# Reading an antibody interface with a recombinase domain

The target, a resolvase/invertase-type recombinase catalytic domain-containing protein from Eubacteriales: MVIPERKNQVAYYYGTTHCDHGYERYIEPGKEVLRKRYGEIKKEEYFFWDEASGTDGNRKEFRRLISEIQAGHIHVVVTRDATMIARDWKQFFEFMQTCDKAGVDVVCIREDRDAQKQYTCVKQFVKEYFGREWVL

The starting antibody Fv: VH: QVQLVQSGAEVKKPGSSVKVSCKASGYTFSLLVIHWVRQAPGQGLEWMGEIFLIIGTIDYNQRFKGRVTITADESTSTAYMELSSLRSEDTAVYYCARGSPESIYPMGIWGQGTLVTVSS VL: DIVMTQTPLSLSVTPGQPASISCRSSQSLLYNNVYNLLHWYLQKPGQSPQLLIYEASNRASGVPDRFSGSGSGTDFTLKISRVEAEDVGVYYCMQSLESPYTFGQGTKLEIK

Computed backbone of the complex, before any changes:
Amino acid sequence: MVIPERKNQVAYYYGTTHCDHGYERYIEPGKEVLRKRYGEIKKEEYFFWDEASGTDGNRKEFRRLISEIQAGHIHVVVTRDATMIARDWKQFFEFMQTCDKAGVDVVCIREDRDAQKQYTCVKQFVKEYFGREWVL
Amino acid sequence: QVQLVQSGAEVKKPGSSVKVSCKASGYTFSLLVIHWVRQAPGQGLEWMGEIFLIIGTIDYNQRFKGRVTITADESTSTAYMELSSLRSEDTAVYYCARGSPESIYPMGIWGQGTLVTVSS
Amino acid sequence: DIVMTQTPLSLSVTPGQPASISCRSSQSLLYNNVYNLLHWYLQKPGQSPQLLIYEASNRASGVPDRFSGSGSGTDFTLKISRVEAEDVGVYYCMQSLESPYTFGQGTKLEIK
């Protein structure tokens, strides 16, 4: 008997670059991309919103999301794209590795910039080109 | 063989902008991290920013306060760095660089440099 | 920003003699308990920088084995076992752990 993979604990992460409520524009697009990927499923939804200021590098809700992923409470993360996740490529790869280890899918509103495919592509390239396992 | 070839030297007036190009050869451009570094005459090296095209991340040294714009054109395998609101202290050689065959972490392969002179 | 401090800032070395350059960072450069993201570059007169040592201790391809790097955490050393005339130039350490990436001040090596 094959037991289907469960993807019913969904986290939405939206970090904006300004001190307004810019994250609100992603709520419905994020739900739509999740529906396109998994159809209508019975799910629990959790929202993580950061308001960026010019000097706020800590991103409180992003850190809370990391903790919930590591605790095994999240099965899917929805966000806009890789650049919403991280300022630089090393931080992006750390996040994707955390998700990978926890069995968490990452789904992006920007389907042409799929973070999961980008992570897999670069990880394979590093292994093949540099002859070493990706360590982040 | 992998090379980074930069555009030629430029002379600019204060307040204008300059756009330096960096053409990569010999490898898949989108899988490179391209860095920009400058060196004022007789001075050390200063990192300006990087682009990793396949991910779409661009990171800037905040010291430049939004005067630097880094872009890339995948169809020509060319990265660009534009510095606006030029001042005399922006006179420097500007380098592009990428990771080496041994490691993605260092700046392993460098362009030849582009001298930008800002004077009245 | 991570501050990188090189000592000495200038060296004058008799050919065939050893040279040693120190680099100290304001915080640990150890990444994921595996990599020290500290790299050494040589800028020969009139040239672009070239990579000598990556990840503290690995020689880049084509670099002579008289060059070696060591250290971990915050303290790093570049050694040249026997200085040659072609080794003249400015040596830089650089960290790539945290944006903005930063260089040491440089160490100018000259032949006596």

The site is largely helical, with aromatic residues such as Trp89, Phe93 and Phe125 alongside charged Lys90 and Glu94. Antibody residues carry H: or L: for the heavy or light chain, each numbered sequentially; target residues have no prefix. All structures and binding effects here are computed, not measured. Each round alters the working design, the best so far.

## H:p.Leu31Ala + H:p.Val33Leu + L:p.Ser96Gln

Does predicted binding survive these changes intact? No, it weakens, and the starting design stays.

Beforehand, H:Leu31 and H:Val33 in CDR-H1 rest against Phe125 and Trp89 respectively, while L:Ser96 in CDR-L3 makes a backbone hydrogen bond to Lys90. Alanine may leave Phe125 uncovered, but the variant cannot be placed reliably and no single change can be blamed.

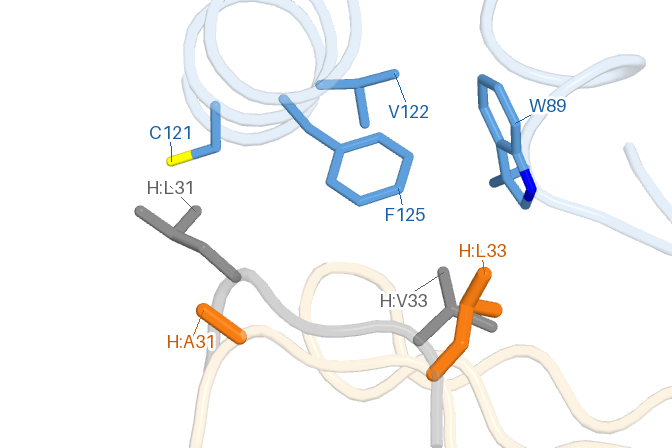
H:p.Leu31Ala + H:p.Val33Leu near Trp89 and Phe125, with old side chains gray, new ones orange and target residues blue. The close-ups each come from a single predicted structure, whose polar contacts are dashed; a bond that most other predictions lack is treated as absent in the text.

## H:p.Val33Leu + H:p.Gly99Asn + H:p.Ile104Phe

Should I expect this combination to leave binding intact, or alter it? Expect a large improvement; this becomes the working design.

In CDR-H3, H:Phe104 keeps isoleucine's contacts with Trp89, Phe130 and Trp134 and adds Val122, Phe125 and Val126. H:Asn99 grazes Phe130, where glycine had no stable partner, and H:Leu33 still meets Trp89. Some CDR-L1 packing is lost. The ring plausibly fills a hydrophobic space better, though the changes share the credit.

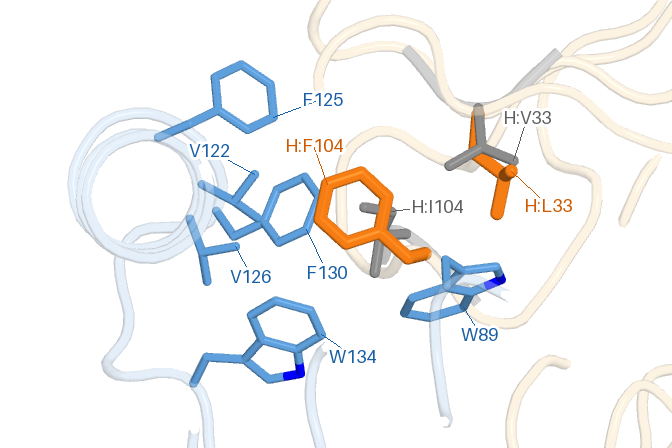
H:p.Ile104Phe + H:p.Val33Leu with Trp89, Phe125, Phe130 and Trp134.

## H:p.Phe52Trp + L:p.Leu37Ile + L:p.Ser96Asn

Does this variant bind less well than the working design? Yes, far less well in prediction, so it is dropped.

H:Phe52 in CDR-H2 lies against Trp89 and Val122, L:Leu37 in CDR-L1 brushes Lys90, and the L:Ser96 backbone bonds to that lysine. Tryptophan may be too bulky here, but there is no dependable model of the variant to confirm it.

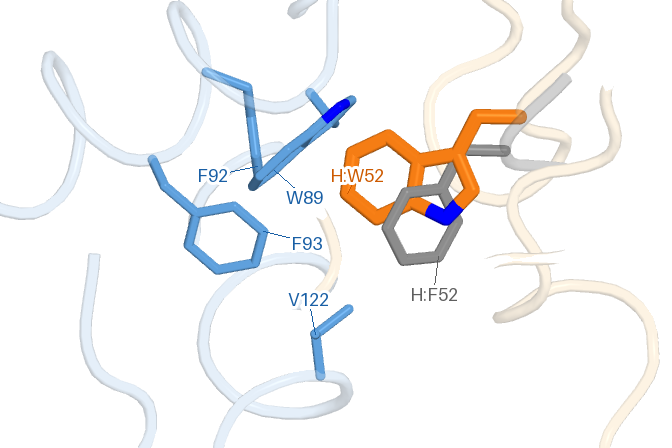
H:p.Phe52Trp beside Trp89, Phe92, Phe93 and Val122.

## L:p.Ser96Met

Does predicted binding survive L:p.Ser96Met? Yes, and it improves greatly, so methionine joins the working design.

The backbone bond to Lys90 remains, and the longer, nonpolar side chain reaches Trp89, probably burying more of its ring. Elsewhere, H:Thr28 gains a hydrogen bond to Gln124, H:Glu50 settles against Trp89 and H:Ile55 against Thr83, while H:Ile54 leaves Cys121.

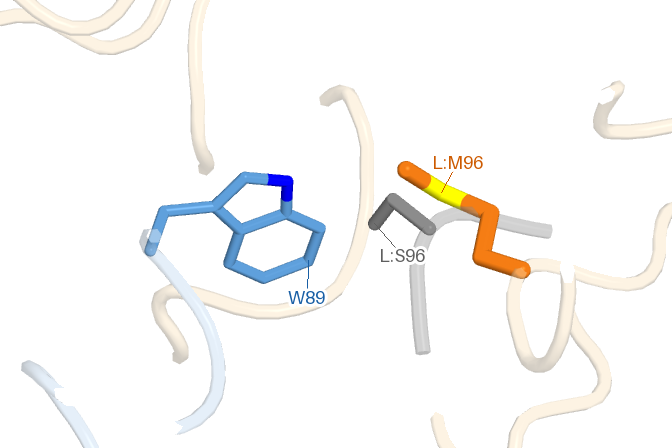
L:p.Ser96Met next to Trp89.

## H:p.Ile55Ala + H:p.Phe104Trp + L:p.Tyr35Thr

Should I expect these changes to preserve binding, or shift it? Expect a steep decline; none is kept.

In the working design, H:Ile55 in CDR-H2 touches Thr83, Asp88 and Phe92, and H:Phe104 now sits among Trp89, Phe93, Phe125 and Tyr129. L:Tyr35 in CDR-L1 hydrogen-bonds to Gln97. The shorter residues may lose their reach and tryptophan may crowd its neighbours, but the variant's placement is uncertain.

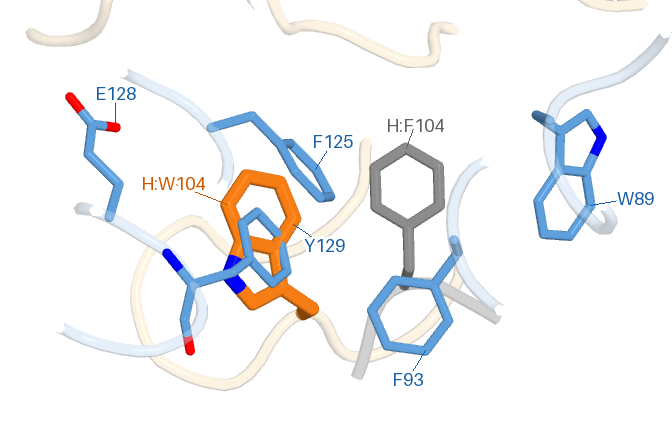
H:p.Phe104Trp overlaid on the earlier pose, with Trp89, Phe93, Phe125 and Tyr129.

## H:p.Ser30Trp

Does the H:p.Ser30Trp variant bind less well than the working design? Yes, predicted binding is weaker, and serine stays.

This CDR-H1 serine only skims Cys121, whereas tryptophan lies against both Lys117 and Cys121. The contacts do not explain the decline: touching more of the target is not necessarily a gain.

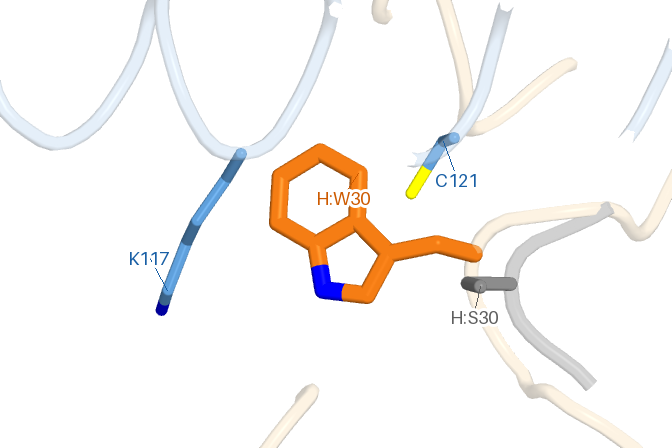
H:p.Ser30Trp beside Lys117 and Cys121.

## H:p.Leu31Phe + H:p.Phe104Ile + L:p.Met96Ser

Does modelled binding come through this combination intact? No, it weakens sharply, and the variant is set aside.

The antibody shifts. H:Phe31 keeps Cys121 and Phe125 but loses Gln124, H:Ile104 reaches only Trp89 and Trp134, and L:Ser96 holds Lys90 without covering Trp89. Undoing the methionine probably accounts for part of the loss, and reduced aromatic packing may add to it.

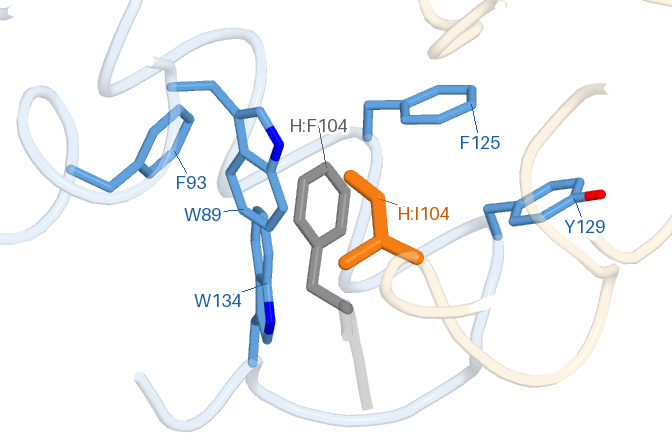
H:p.Phe104Ile with Trp89, Phe93, Phe125, Tyr129 and Trp134.

## L:p.Met96Ile

Should I expect L:p.Met96Ile to leave binding as it is? No, expect it to be much worse, so methionine remains.

Both residues touch Trp89 and bond to Lys90 through the backbone, so the contacts offer no explanation. Perhaps flexible, unbranched methionine fits the ring in a way that beta-branched isoleucine cannot.

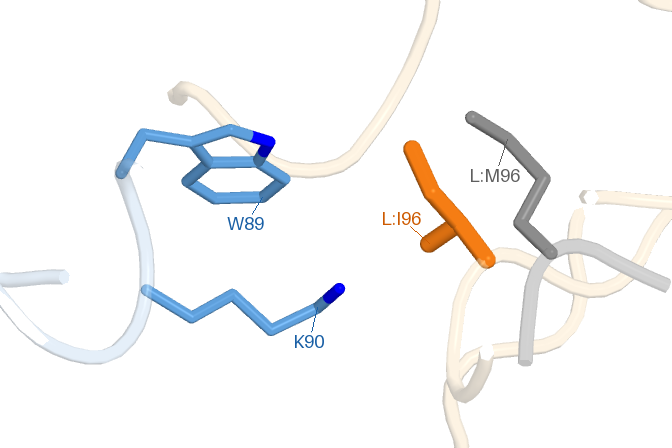
L:p.Met96Ile near Trp89 and Lys90.

## H:p.Leu31Phe + H:p.Phe104Leu + L:p.Tyr35Asn

Is this variant predicted to bind less well than the working design? Yes, by a wide margin, and it is discarded.

H:Leu104 retains Phe93, Phe125 and Tyr129 but misses Trp89. H:Phe31 and L:Asn35 have no lasting contacts, and the bond from H:Thr28 to Gln124 disappears. Asparagine is probably too short to reach Gln97, though any of these losses could matter.

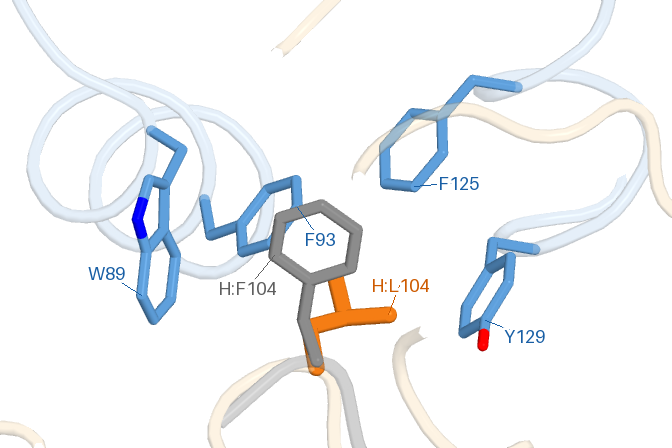
H:p.Phe104Leu among Trp89, Phe93, Phe125 and Tyr129.

## H:p.Ile54Thr

Does computed binding survive H:p.Ile54Thr intact? No, it falls steeply, and isoleucine is retained.

H:Ile54 in CDR-H2 nestles against Phe92 and Phe125, with a backbone hydrogen bond to Gln118. The variant yields no trustworthy pose. Smaller, polar threonine is presumably a poor partner for those nonpolar rings.

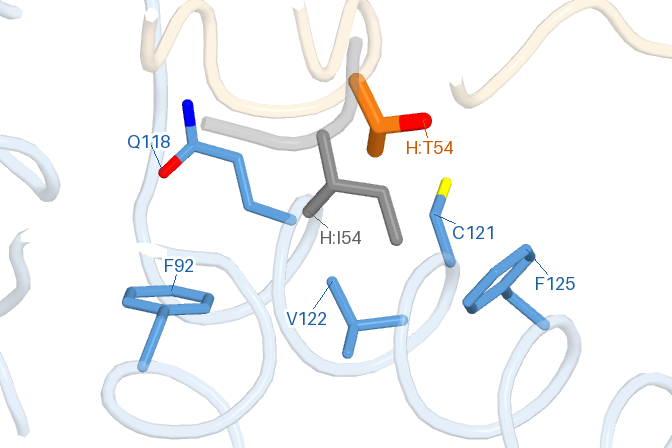
H:p.Ile54Thr with Phe92, Gln118 and Phe125.

## H:p.Tyr27His

Should I expect H:p.Tyr27His to leave binding intact, or alter it? Expect it to worsen greatly; tyrosine stays.

Although H:Tyr27 touches Tyr129 in the starting design, neither it nor histidine steadily engages the target now. Contacts leave this result unexplained, but tyrosine may support the shape of CDR-H1.

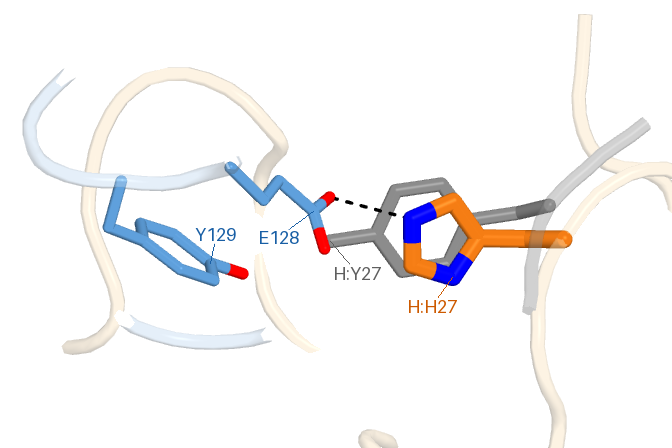
H:p.Tyr27His with Glu128 and Tyr129.

## H:p.Leu33Asn + H:p.Asn99Arg + H:p.Ser100Thr

Does this variant bind less well than the working design? Yes, the prediction is far poorer, and nothing carries forward.

H:Leu33 covers Trp89, while H:Asn99 and the H:Ser100 backbone in CDR-H3 hydrogen-bond to Tyr129. A polar amide beside Trp89 or a long, charged arginine near Tyr129 could disrupt this arrangement, though the variant has no reliable placement.

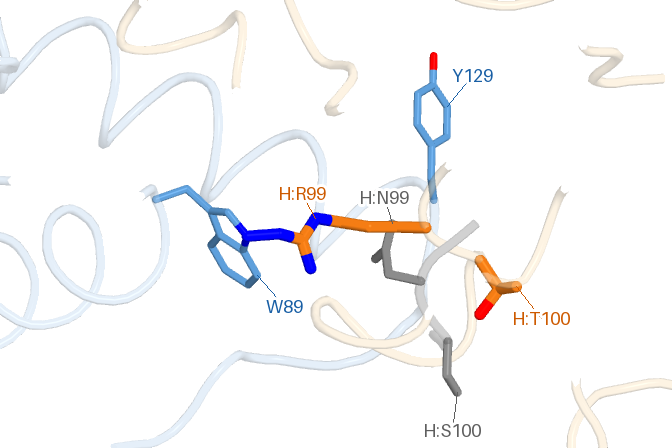
H:p.Asn99Arg + H:p.Ser100Thr near Trp89 and Tyr129.

## H:p.Ser30Tyr + H:p.Ile55Met + L:p.Leu37Glu

Does predicted binding withstand these changes? No, it weakens severely, and the working design stands.

Beforehand, H:Ser30 grazes Cys121, H:Ile55 meets Thr83, Asp88 and Phe92, and L:Leu37 leans on Lys90. The new contacts are uncertain. Glutamate could pair with lysine, but may sacrifice nonpolar packing, and a ring replacing H:Ser30 may again be unhelpful.

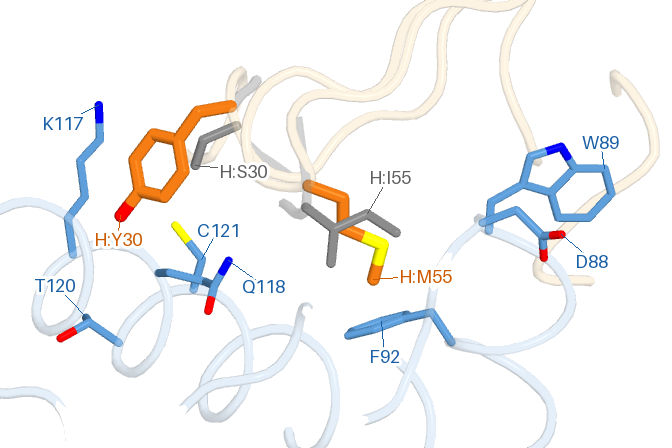
H:p.Ile55Met + H:p.Ser30Tyr overlaid on the earlier pose, with Asp88, Phe92, Lys117 and Cys121.

## H:p.Ser100Ile + H:p.Phe104Asn + H:p.Tyr105Asp

Should I expect these CDR-H3 changes to preserve binding, or alter it? Expect a large loss; they are not adopted.

H:Ile100 loses the backbone bond to Tyr129, and H:Asp105 gives up tyrosine's packing against Trp89 and Phe93. In a shifted pose, H:Asn104 bonds to the Phe125 backbone and touches Phe125, Glu128 and Tyr129. CDR-H2 gains contacts as CDR-H1 loses some. The new interactions apparently cannot replace those surrendered.

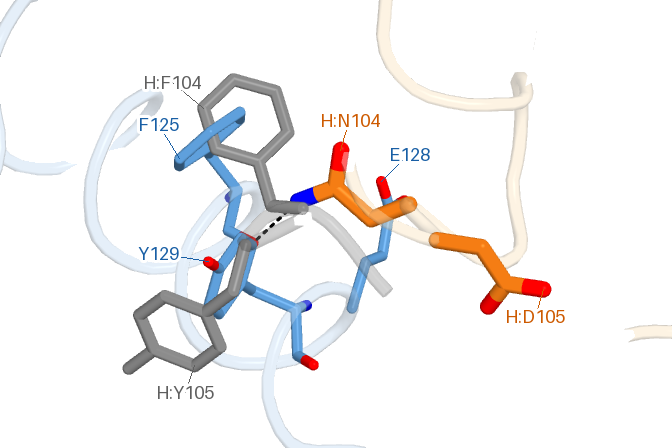
H:p.Phe104Asn + H:p.Tyr105Asp with Phe125, Glu128 and Tyr129, the old binder overlaid on the new pose.

## What this target wants

The best design overall carries H:p.Val33Leu + H:p.Gly99Asn + H:p.Ile104Phe + L:p.Ser96Met: VH: QVQLVQSGAEVKKPGSSVKVSCKASGYTFSLLLIHWVRQAPGQGLEWMGEIFLIIGTIDYNQRFKGRVTITADESTSTAYMELSSLRSEDTAVYYCARNSPESFYPMGIWGQGTLVTVSS VL: DIVMTQTPLSLSVTPGQPASISCRSSQSLLYNNVYNLLHWYLQKPGQSPQLLIYEASNRASGVPDRFSGSGSGTDFTLKISRVEAEDVGVYYCMQMLESPYTFGQGTKLEIK

It is predicted to bind far better than the start, with a confidently modelled interface.

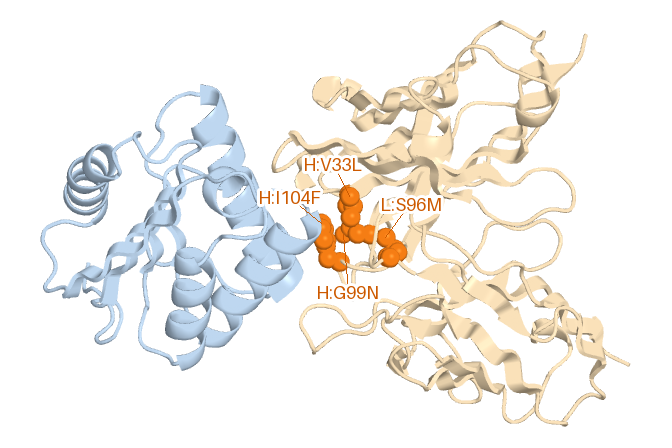
The whole final complex, target pale blue and binder pale orange, with side chains that differ from the start as orange spheres.

The predictions favor enclosing Trp89 with aliphatic H:Leu33, flexible L:Met96 and aromatic H:Phe52, H:Phe104, H:Tyr105 and L:Tyr101, while hydrophobic H:Leu31 and H:Ile54 cover Phe125. Polar partners complete the interface: H:Thr28 with Gln124, H:Asn99 with Tyr129, framework H:Glu74 with Lys117, and the light chain with Lys90, Glu94 and Gln97.

Single changes give the clearest support for L:Met96, H:Ile54, H:Tyr27 and small H:Ser30; the case for H:Phe104 rests on combinations. The predictions argue against polar replacements in the hydrophobic patch, a bulky ring at H:30, and serine or branched isoleucine at L:96.